Mutating a nanobody against an antibiotic biosynthesis monooxygenase

The target is an antibiotic biosynthesis monooxygenase from Rhodanobacteraceae, possibly a single domain of it: MATALSVSPALSVFRIDRFTVPEKALGRFVAQLRQTQQALDLLPGCLQNLVLTQPAVEGAYGVMTVVEWADEDAFVEARAVMRRTYDEVSFDPMAFMTELGVTADMGTYHRLIGM

The starting nanobody, numbered sequentially along its chain: QVQLVESGGGLVQAGGSLRLSCAASGRTSSLSDMGWFRQAQGKEREFVATIYLSVGRAYYTNSVKGRFTISRDDATNTVYLQMNSLKPEDTAIYYCAAQLNNSWFILDSEKDANYWGQGTQVTVSS

Modelled complex:
């Protein structure tokens, strides 16, 4: 039996966040990130969830998250669910990052067709 | 660099309808969500409705579900709020808000808005 490829690359939505994390803040940042990424893994339409790092440069670490969602609806619903989740535990990610000196470059991507 | 201009506010009797419009101009390609918030006299500004611009998926605060509909016109970067079955408690200044495509959440809190309109008054008489 041949397995058909049912997922179109043009439909997937990648949320890619790049963080610059001061060395002193790494432990607290990663502990919170683990909880967030574990919650995302459980959501419908999460196809891939990577947490990546690069060597520290001048006292700061690079951390990157790559999360693939099956389609735009899965992506927006994930953002809605995460809003409710964080409200329930009174967690403010912007305030948290400001406290730790973490900066972020966050973006939404799609596959480049023909690659 | 994004400007939001609301229109369509006014005075209406309870049970009536109004349609609000919000035209976005400037660097609108970077926006992911647009929505409506409202502020009644003496109260905090509260979320009303938001729309994810890519596919038109909408979210509403509970008190307006079934009565209000948010929609968009892809060609004009304009978002609408159709308000039906209006109640006196809907009286407020209504603000259009917009969110860049680099946010964690849907646009359902003031903290998530990057741009605001000037507001338009909606008054519902009994």
């Amino acid at each position: 039996m041949a397995t058909a490829l049912s997922v179109s690359p043009a439909l997937s939505v990648f949320r890619i966040d790049r963080f610059t994390v001061p060395e002193k803040a790494l432990g607290r940042f990663v502990a919170q990130l683990r909880q967030t990424q574990q919650a995302l893994d459980l959501l419908p339409g999460c196809l891939q969830n990577l947490v990546l790092t690069q060597p520290a440069v001048e006292g700061a670490y690079g951390v990157m998250t790559v999360v693939e969602w099956a389609d735009e609806d899965a992506f927006v619903e994930a953002r809605a669910v995460m809003r409710r989740t964080y409200d329930e535990v009174s967690f403010d990610p912007m305030a948290f990052m400001t406290e730790l000196g973490v900066t972020a470059d966050m973006g939404t991507y799609h596959r480049l067709i023909g690659m | 660099q994004v400007q939001l201009v609301e229109s369509g506010g006014g005075l209406v009797q309870a049970g009536g309808s109004l349609r609000l419009s919000c035209a976005a101009s400037g660097r609108t390609s970077s926006l992911s969500d647009m929505g409506w918030f409202r502020q009644a006299q003496g109260k905090e500004r509260e979320f009303v409705a938001t729309i994810y611009l890519s596919v038109g998926r909408a979210y509403y605060t509970n008190s307006v579900k079934g009565r209000f509909t948010i929609s968009r016109d892809d060609a004009t970067n304009t978002v609408y709020l159709q308000m039906n079955s209006l109640k006196p408690e809907d009286t407020a200044i209504y603000y259009c808000a917009a969110q860049l495509n680099n946010s964690w959440f849907i646009l359902d809190s003031e903290k998530d808005a990057n741009y605001w309109g000037q507001g338009t008054q909606v008054t519902v008489s009994s």

All structures and effects described here come from computer predictions of the binding interface, and none has been measured.

Each mutant is built on the best design so far, the incumbent, and compared with it. What does p.Trp104Phe + p.Phe105Lys, in the nanobody's CDR3, do to the starting design?

Prediction: it strongly destabilizes the complex and is discarded. Trp104 lies against the target's Phe19, Pro93, Met97 and Met106. Phe105 meets target Met82, Arg83, Tyr86 and Pro93, while its backbone hydrogen-bonds to Arg79. The mutant cannot be placed reliably, so its contacts are unknown. Shrinking one ring and replacing the other with a positive charge probably suits this largely greasy, arginine-flanked surface poorly.

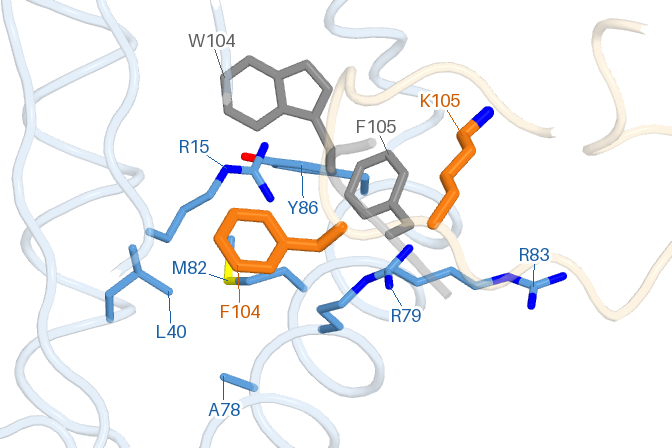
The p.Trp104Phe + p.Phe105Lys site near target Arg79, Met82, Arg83 and Tyr86, with old side chains gray, new ones orange and target residues blue. Throughout, dashed lines are the polar contacts of just the one model drawn; the text counts only contacts that most of the models share.

How does p.Ile106Tyr + p.Asn114Thr, also in CDR3, fare?

Prediction: binding is greatly reduced, and the starting design stays. Ile106 rests on Arg79 and Ala80 of a target helix, whereas Asn114 has no lasting contact. The mutant's position on the target is uncertain. A long aromatic side chain may fit badly where the compact isoleucine sits, though the change at 114 could contribute.

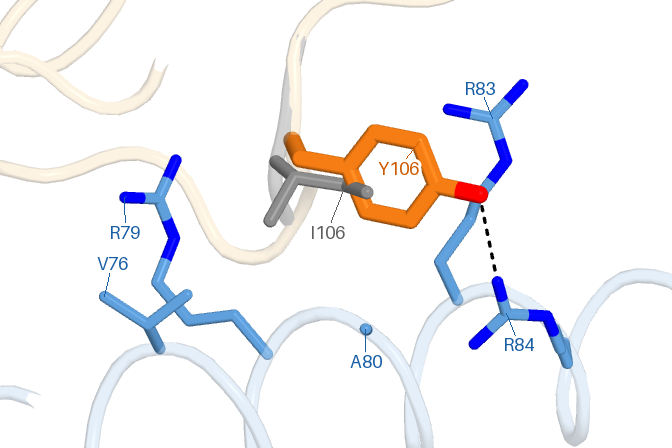
The p.Ile106Tyr site with target Val76, Arg79, Ala80 and Arg83.

What if that tyrosine comes with a CDR2 mutation, in p.Arg57Thr + p.Ile106Tyr?

Prediction: a large loss, so neither is kept. Arg57 forms salt bridges with the target's Asp73 and Glu77 and leans on Val76. Threonine has neither the charge nor the reach for those bridges. Again no dependable complex emerges. Tyr106 is common to both mutants, which makes it suspect, but it is never tested alone.

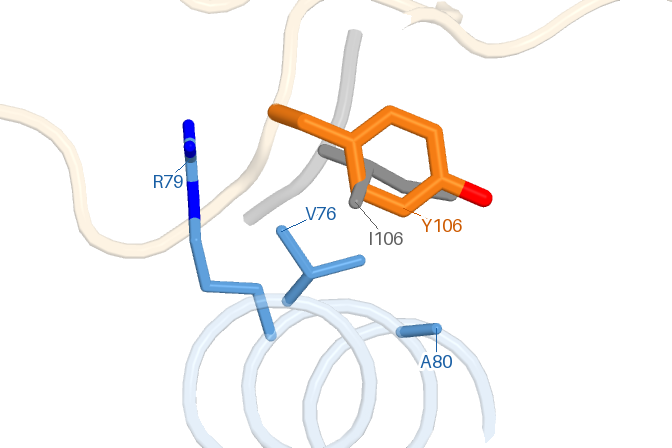
The p.Ile106Tyr site beside target Val76, Arg79 and Ala80.

What follows from p.Phe105Trp + p.Asp112Gln in CDR3?

Prediction: the modelled interaction gets much weaker, and the pair is dropped. Trp105 keeps the backbone hydrogen bond to target Arg79 and the contacts with Tyr86 and Pro93, but trades Met82 and Arg83 for Met94. Gln112 gives up the aspartate's salt bridge to Arg83 and only grazes Met94.

Trp104 gains target Arg15, Leu40 and Phe75, yet in CDR2, Tyr52 and Val55 stop pressing on target Glu72, and Tyr59 loses its hydrogen bond to Glu77. Such scattered changes suggest that the whole nanobody shifts.

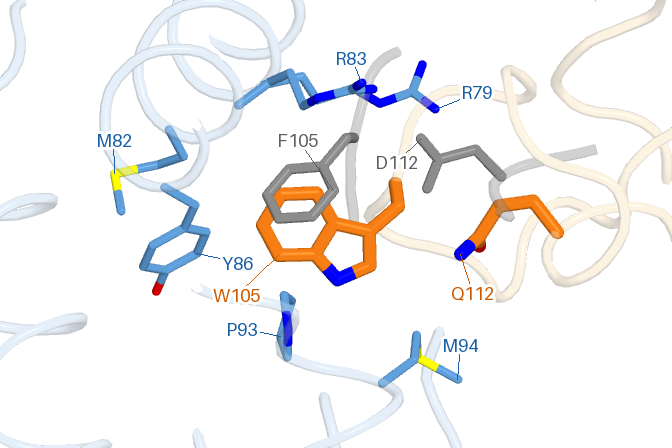
The p.Phe105Trp + p.Asp112Gln sites with target Arg79, Arg83, Tyr86, Pro93 and Met94.

And what of p.Phe105Leu + p.Ser109Ile, in the same loop?

Prediction: the complex is greatly destabilized, leaving the incumbent in place. Ser109 only brushes the target's Arg83, while Phe105 fills the space beside Met82, Tyr86 and Pro93. The mutant has no trustworthy placement. With lysine, tryptophan and leucine all appearing in losing pairs, position 105 may need phenylalanine's particular shape, beyond being hydrophobic.

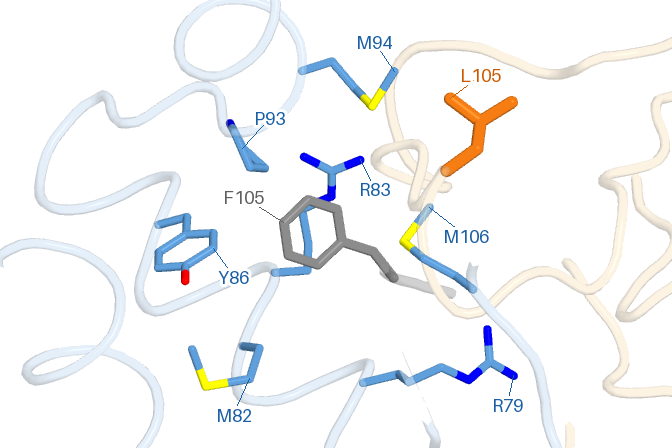
The p.Phe105Leu site, overlaid on the incumbent's pose, with target Met82, Arg83, Tyr86 and Pro93.

How does the complex respond to p.Val55Leu + p.Ile106Leu, in CDR2 and CDR3?

Prediction: binding falls sharply, and the mutant is set aside. Val55 sits against target Glu72, and Ile106 against Arg79 and Ala80. Both swaps stay aliphatic but move the branch point away from the backbone, which might alter fit or loop shape. The model finds no convincing arrangement, so contacts cannot explain the result.

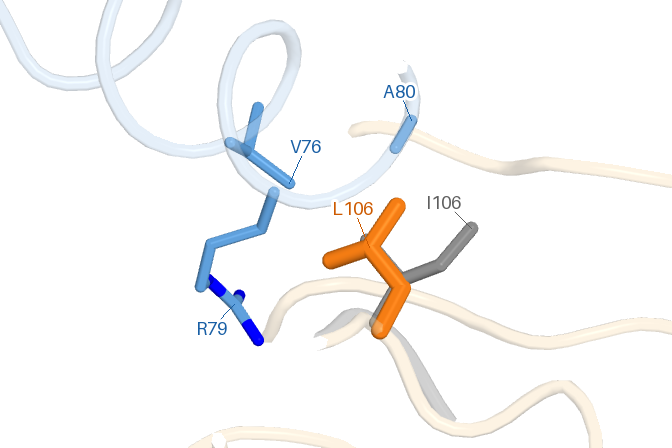
The p.Ile106Leu site, overlaid on the incumbent's pose, with target Val76, Arg79 and Ala80.

What comes of p.Tyr59Phe + p.Asn101Asp, again in CDR2 and CDR3?

Prediction: the modelled interaction gets stronger, and this mutant becomes the incumbent. Phe59 lacks the hydroxyl that bonded to target Glu77, but its ring now lies against that residue as well as Val76 and Ala80. Asn101 only skimmed Gly107 and Thr108 on a target strand, whereas Asp101 hydrogen-bonds to Thr108. Trp104 also picks up target Met94.

The old hydrogen bond is evidently dispensable here, and the carboxylate may anchor CDR3 better than the amide did. Either mutation could account for the gain.

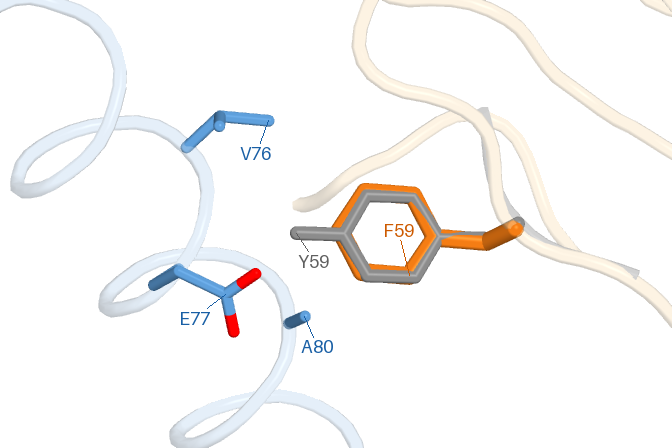
The p.Tyr59Phe site with target Val76, Glu77 and Ala80.

What is the effect of p.Asp33Glu + p.Asn102Glu, in CDR1 and CDR3?

Prediction: a large loss, and the incumbent stands. Glu33 retains the aspartate's salt bridge to target Arg79, and Glu102, like the asparagine, makes only glancing contact with Arg15 and Met106. Ser103 gains a backbone hydrogen bond to target Arg79, while Trp104 loses Met94 and a hydrogen bond it makes to target Asp17 in the incumbent. The longer side chains may nudge CDR3, but these modest changes do not fully explain the drop.

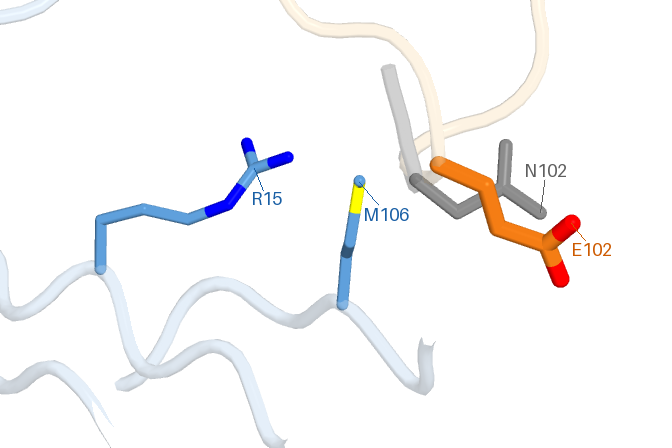
The p.Asn102Glu site with target Arg15 and Met106.

Within CDR2, what does p.Arg57His + p.Phe59Ile bring?

Prediction: binding is far weaker, so both are left behind. In the incumbent, Arg57 pairs with target Glu77 and touches Val76, and Phe59 covers Val76, Glu77 and Ala80. The mutant's pose is unresolved. Histidine, like threonine earlier, is shorter than arginine and mostly uncharged, and isoleucine offers no flat face to the helix, so either could be costly.

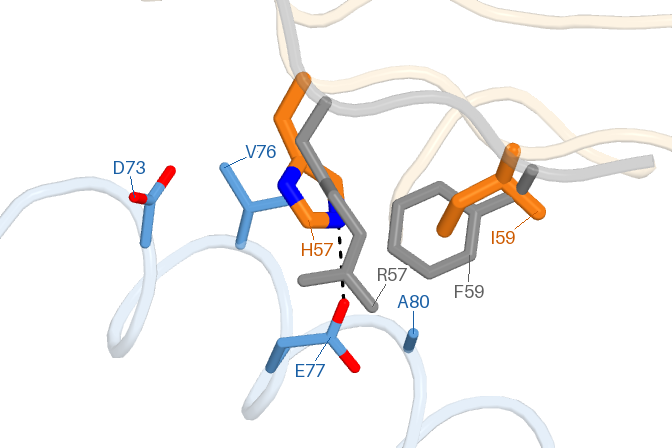
The p.Arg57His + p.Phe59Ile sites with target Asp73, Val76, Glu77 and Ala80.

Where does p.Val55Gln + p.Ser103Glu, in CDR2 and CDR3, lead?

Prediction: it destabilizes the complex severely and is not retained. Gln55 still contacts target Glu72 and adds a hydrogen bond to Asp73. Glu103 preserves the serine's backbone hydrogen bond to target Arg15 but forms no salt bridge with it. Trp104 loses its bond to target Asp17. The contacts leave so large a loss unexplained, though they show that an added hydrogen bond guarantees nothing.

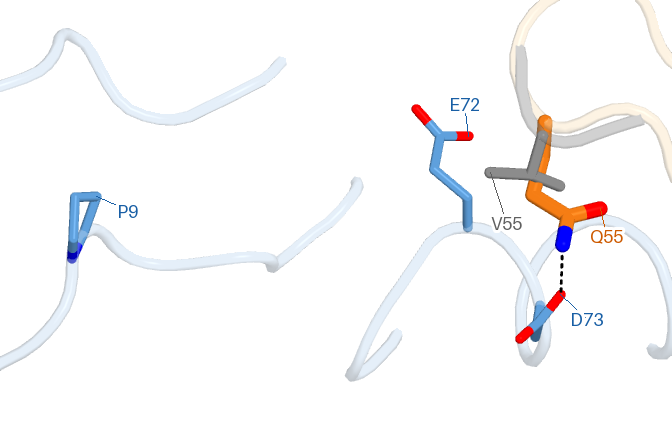
The p.Val55Gln site with target Pro9, Glu72 and Asp73.

What happens with p.Asp33Asn + p.Phe105Ser, in CDR1 and CDR3?

Prediction: the modelled interaction weakens drastically, and the incumbent remains. Asparagine cannot supply the charge that Asp33 offers target Arg79, and serine is too small and polar to replace the ring beside Met82, Tyr86 and Pro93. No reliable complex is found. Both of the original residues engage Arg79, so the pair plausibly loosens the hold around it.

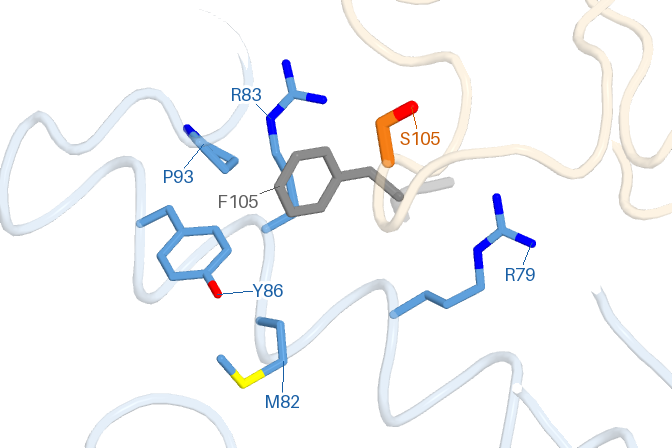
The p.Phe105Ser site with target Arg79, Met82, Arg83, Tyr86 and Pro93.

How does p.Asp33Glu + p.Tyr52Trp, in CDR1 and CDR2, compare?

Prediction: binding is much reduced, and neither is carried forward. This time Glu33 loses the salt bridge to target Arg79 and finds no regular partner. Trp52 keeps the tyrosine's hydrogen bond to target Glu72 and its contacts with Phe75 and Val76, but leans on Arg79 in place of Glu72, perhaps crowding out Glu33.

As in the earlier Glu33 mutant, Ser103 gains a backbone bond to target Arg79 and Trp104 loses target Asp17. The repetition hints that a longer acid at 33 disturbs CDR3.

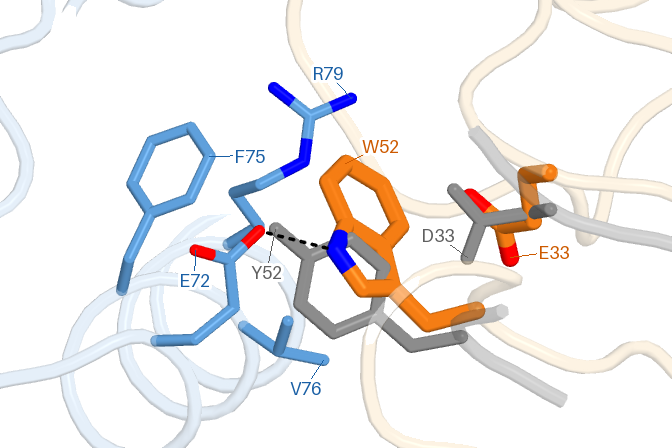
The p.Tyr52Trp + p.Asp33Glu sites with target Glu72, Phe75, Val76 and Arg79.

What about p.Tyr52Met + p.Trp104Ile, in CDR2 and CDR3?

Prediction: a steep loss, and the mutant is discarded. Tyr52 hydrogen-bonds to target Glu72 and covers Phe75 and Val76. Trp104 bonds to target Asp17 amid Phe19, Pro93, Met94, Met97 and Met106. The mutant cannot be positioned with any certainty. Each replacement removes both a broad ring and a hydrogen-bond donor, probably leaving these patches poorly filled.

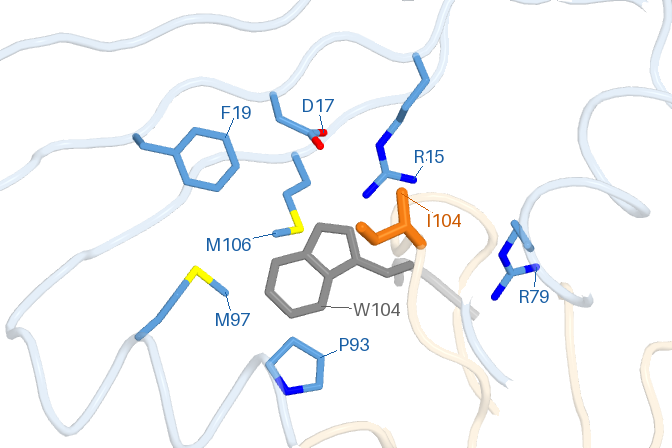
The p.Trp104Ile site with target Asp17, Phe19, Pro93, Met97 and Met106.

What does the model make of p.Ser32Ile + p.Ser54Arg, in CDR1 and CDR2?

Prediction: the pair stabilizes the complex and gives a new incumbent. Ser32 hardly reached target Arg79, but Ile32 rests on both it and Phe75. Ser54 hydrogen-bonded to target Glu72, whereas Arg54 forms a salt bridge there and extends to His110, in a target loop, which it touches and hydrogen-bonds. In CDR3, Asp101 gains target Gly107, and Trp104 exchanges target Met94 for Tyr86.

Each larger side chain seems to match its surroundings, hydrophobic against a ring and positive against an acid, though their shares of the gain cannot be separated.

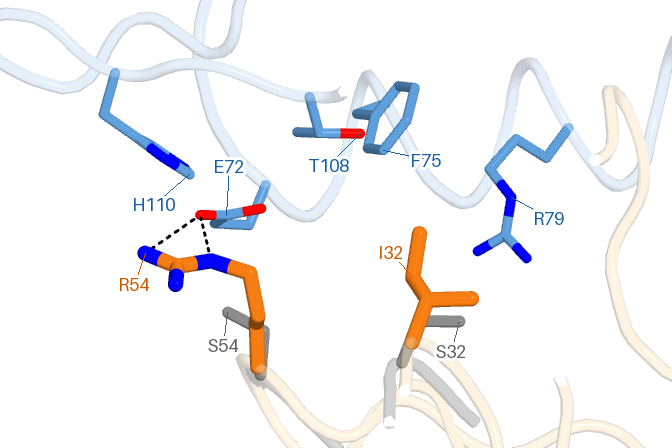
The p.Ser32Ile + p.Ser54Arg sites with target Glu72, Phe75, Arg79 and His110.

What results from p.Asp108Leu + p.Asn114His in CDR3?

Prediction: binding is improved, and the mutant takes over as incumbent. Leu108 gives up the aspartate's salt bridge and side-chain contact with target Arg83, bonding to it through the backbone instead. His114, like Asn114, stays clear of the target. Framework Phe47 now meets target Arg83, Arg57 regains its salt bridge to Asp73, and Asn102 bonds to the backbone of target Met106.

Meanwhile Trp104 leaves target Met106, and Phe105 loses Arg83 and its backbone bond to Arg79. CDR3 appears to reseat itself, which may outweigh the lost salt bridge. Either mutation could drive this, since a residue need not touch the target to shape a loop.

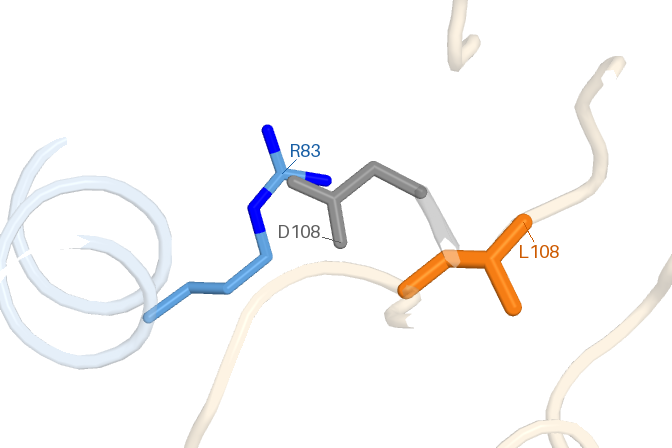
The p.Asp108Leu site with target Arg83.

What does p.Tyr52Met + p.Leu107Lys, in CDR2 and CDR3, produce?

Prediction: the modelled interaction gets far weaker, and the incumbent is kept. Leu107 lies along target Arg79, Ala80 and Arg83, with a backbone-to-backbone hydrogen bond to Arg79. Lysine would put a positive charge beside these arginines, while Met52 again gives up the tyrosine's ring and its bond to target Glu72. Both changes are plausibly harmful, but the mutant's pose is too uncertain to say more.

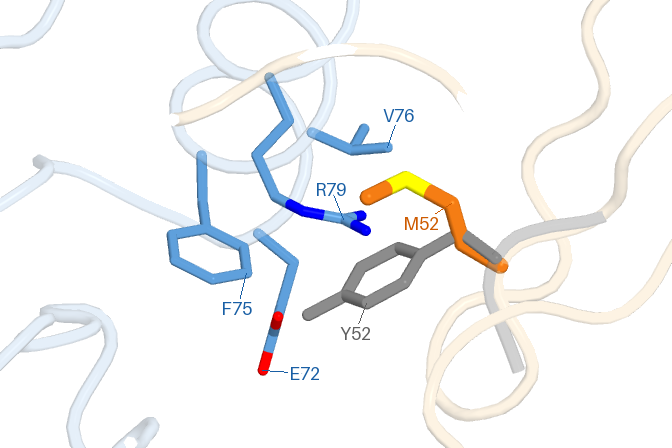
The p.Tyr52Met site, overlaid on the incumbent's pose, with target Glu72, Phe75, Val76 and Arg79.

The best design overall carries p.Ser32Ile + p.Ser54Arg + p.Tyr59Phe + p.Asn101Asp + p.Asp108Leu + p.Asn114His. Its interface is confidently modelled, and its predicted binding is far better than that of the starting nanobody: QVQLVESGGGLVQAGGSLRLSCAASGRTSSLIDMGWFRQAQGKEREFVATIYLRVGRAFYTNSVKGRFTISRDDATNTVYLQMNSLKPEDTAIYYCAAQLDNSWFILLSEKDAHYWGQGTQVTVSS

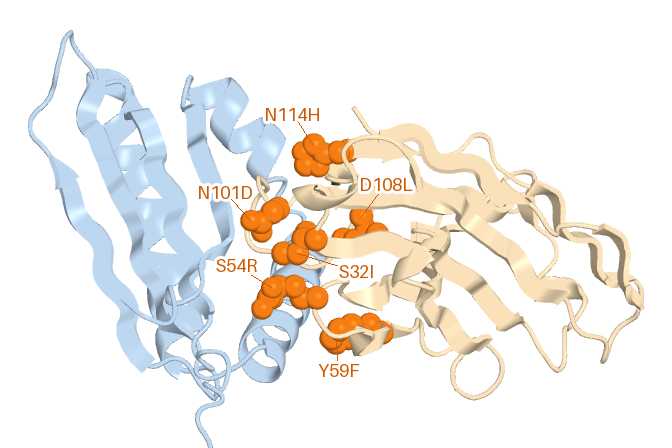
The whole final complex, with the target pale blue, the nanobody pale orange and side chains that differ from the start as orange spheres.

So what does this target want? The predictions favor a nanobody that covers the helical stretch from target Glu72 to Tyr86. Its acidic end suits arginines at binder positions 54 and 57, facing Glu72, Asp73 and Glu77. Binder Ile32, Tyr52, Val55 and Phe59 supply close-fitting surfaces along the helix, and the short acid Asp33 pairs with target Arg79.

In CDR3, the predictions favor a hydrophobic run from 104 to 108. In the final model, Trp104 meets target Phe19, Tyr86, Pro93 and Met97, and Phe105 nestles among Arg15, Leu40, Trp69, Phe75, Ala78, Arg79 and Met82. Ile106 now holds the backbone bond to target Arg79 and touches Met82, Arg83 and Tyr86, with Leu107 alongside. Binder Asp101, Asn102 and Ser103 add hydrogen bonds to the target's strands.

The predictions argue against replacing the rings at 52, 104 and 105, changing Asp33 or Ile106, shortening Arg57, or placing lysine near the target's arginines. Because every mutant carries a pair of mutations, these are inferences about single positions. The favored pattern keeps that core and extends contacts at its edges, even at the cost of an existing hydrogen bond or salt bridge.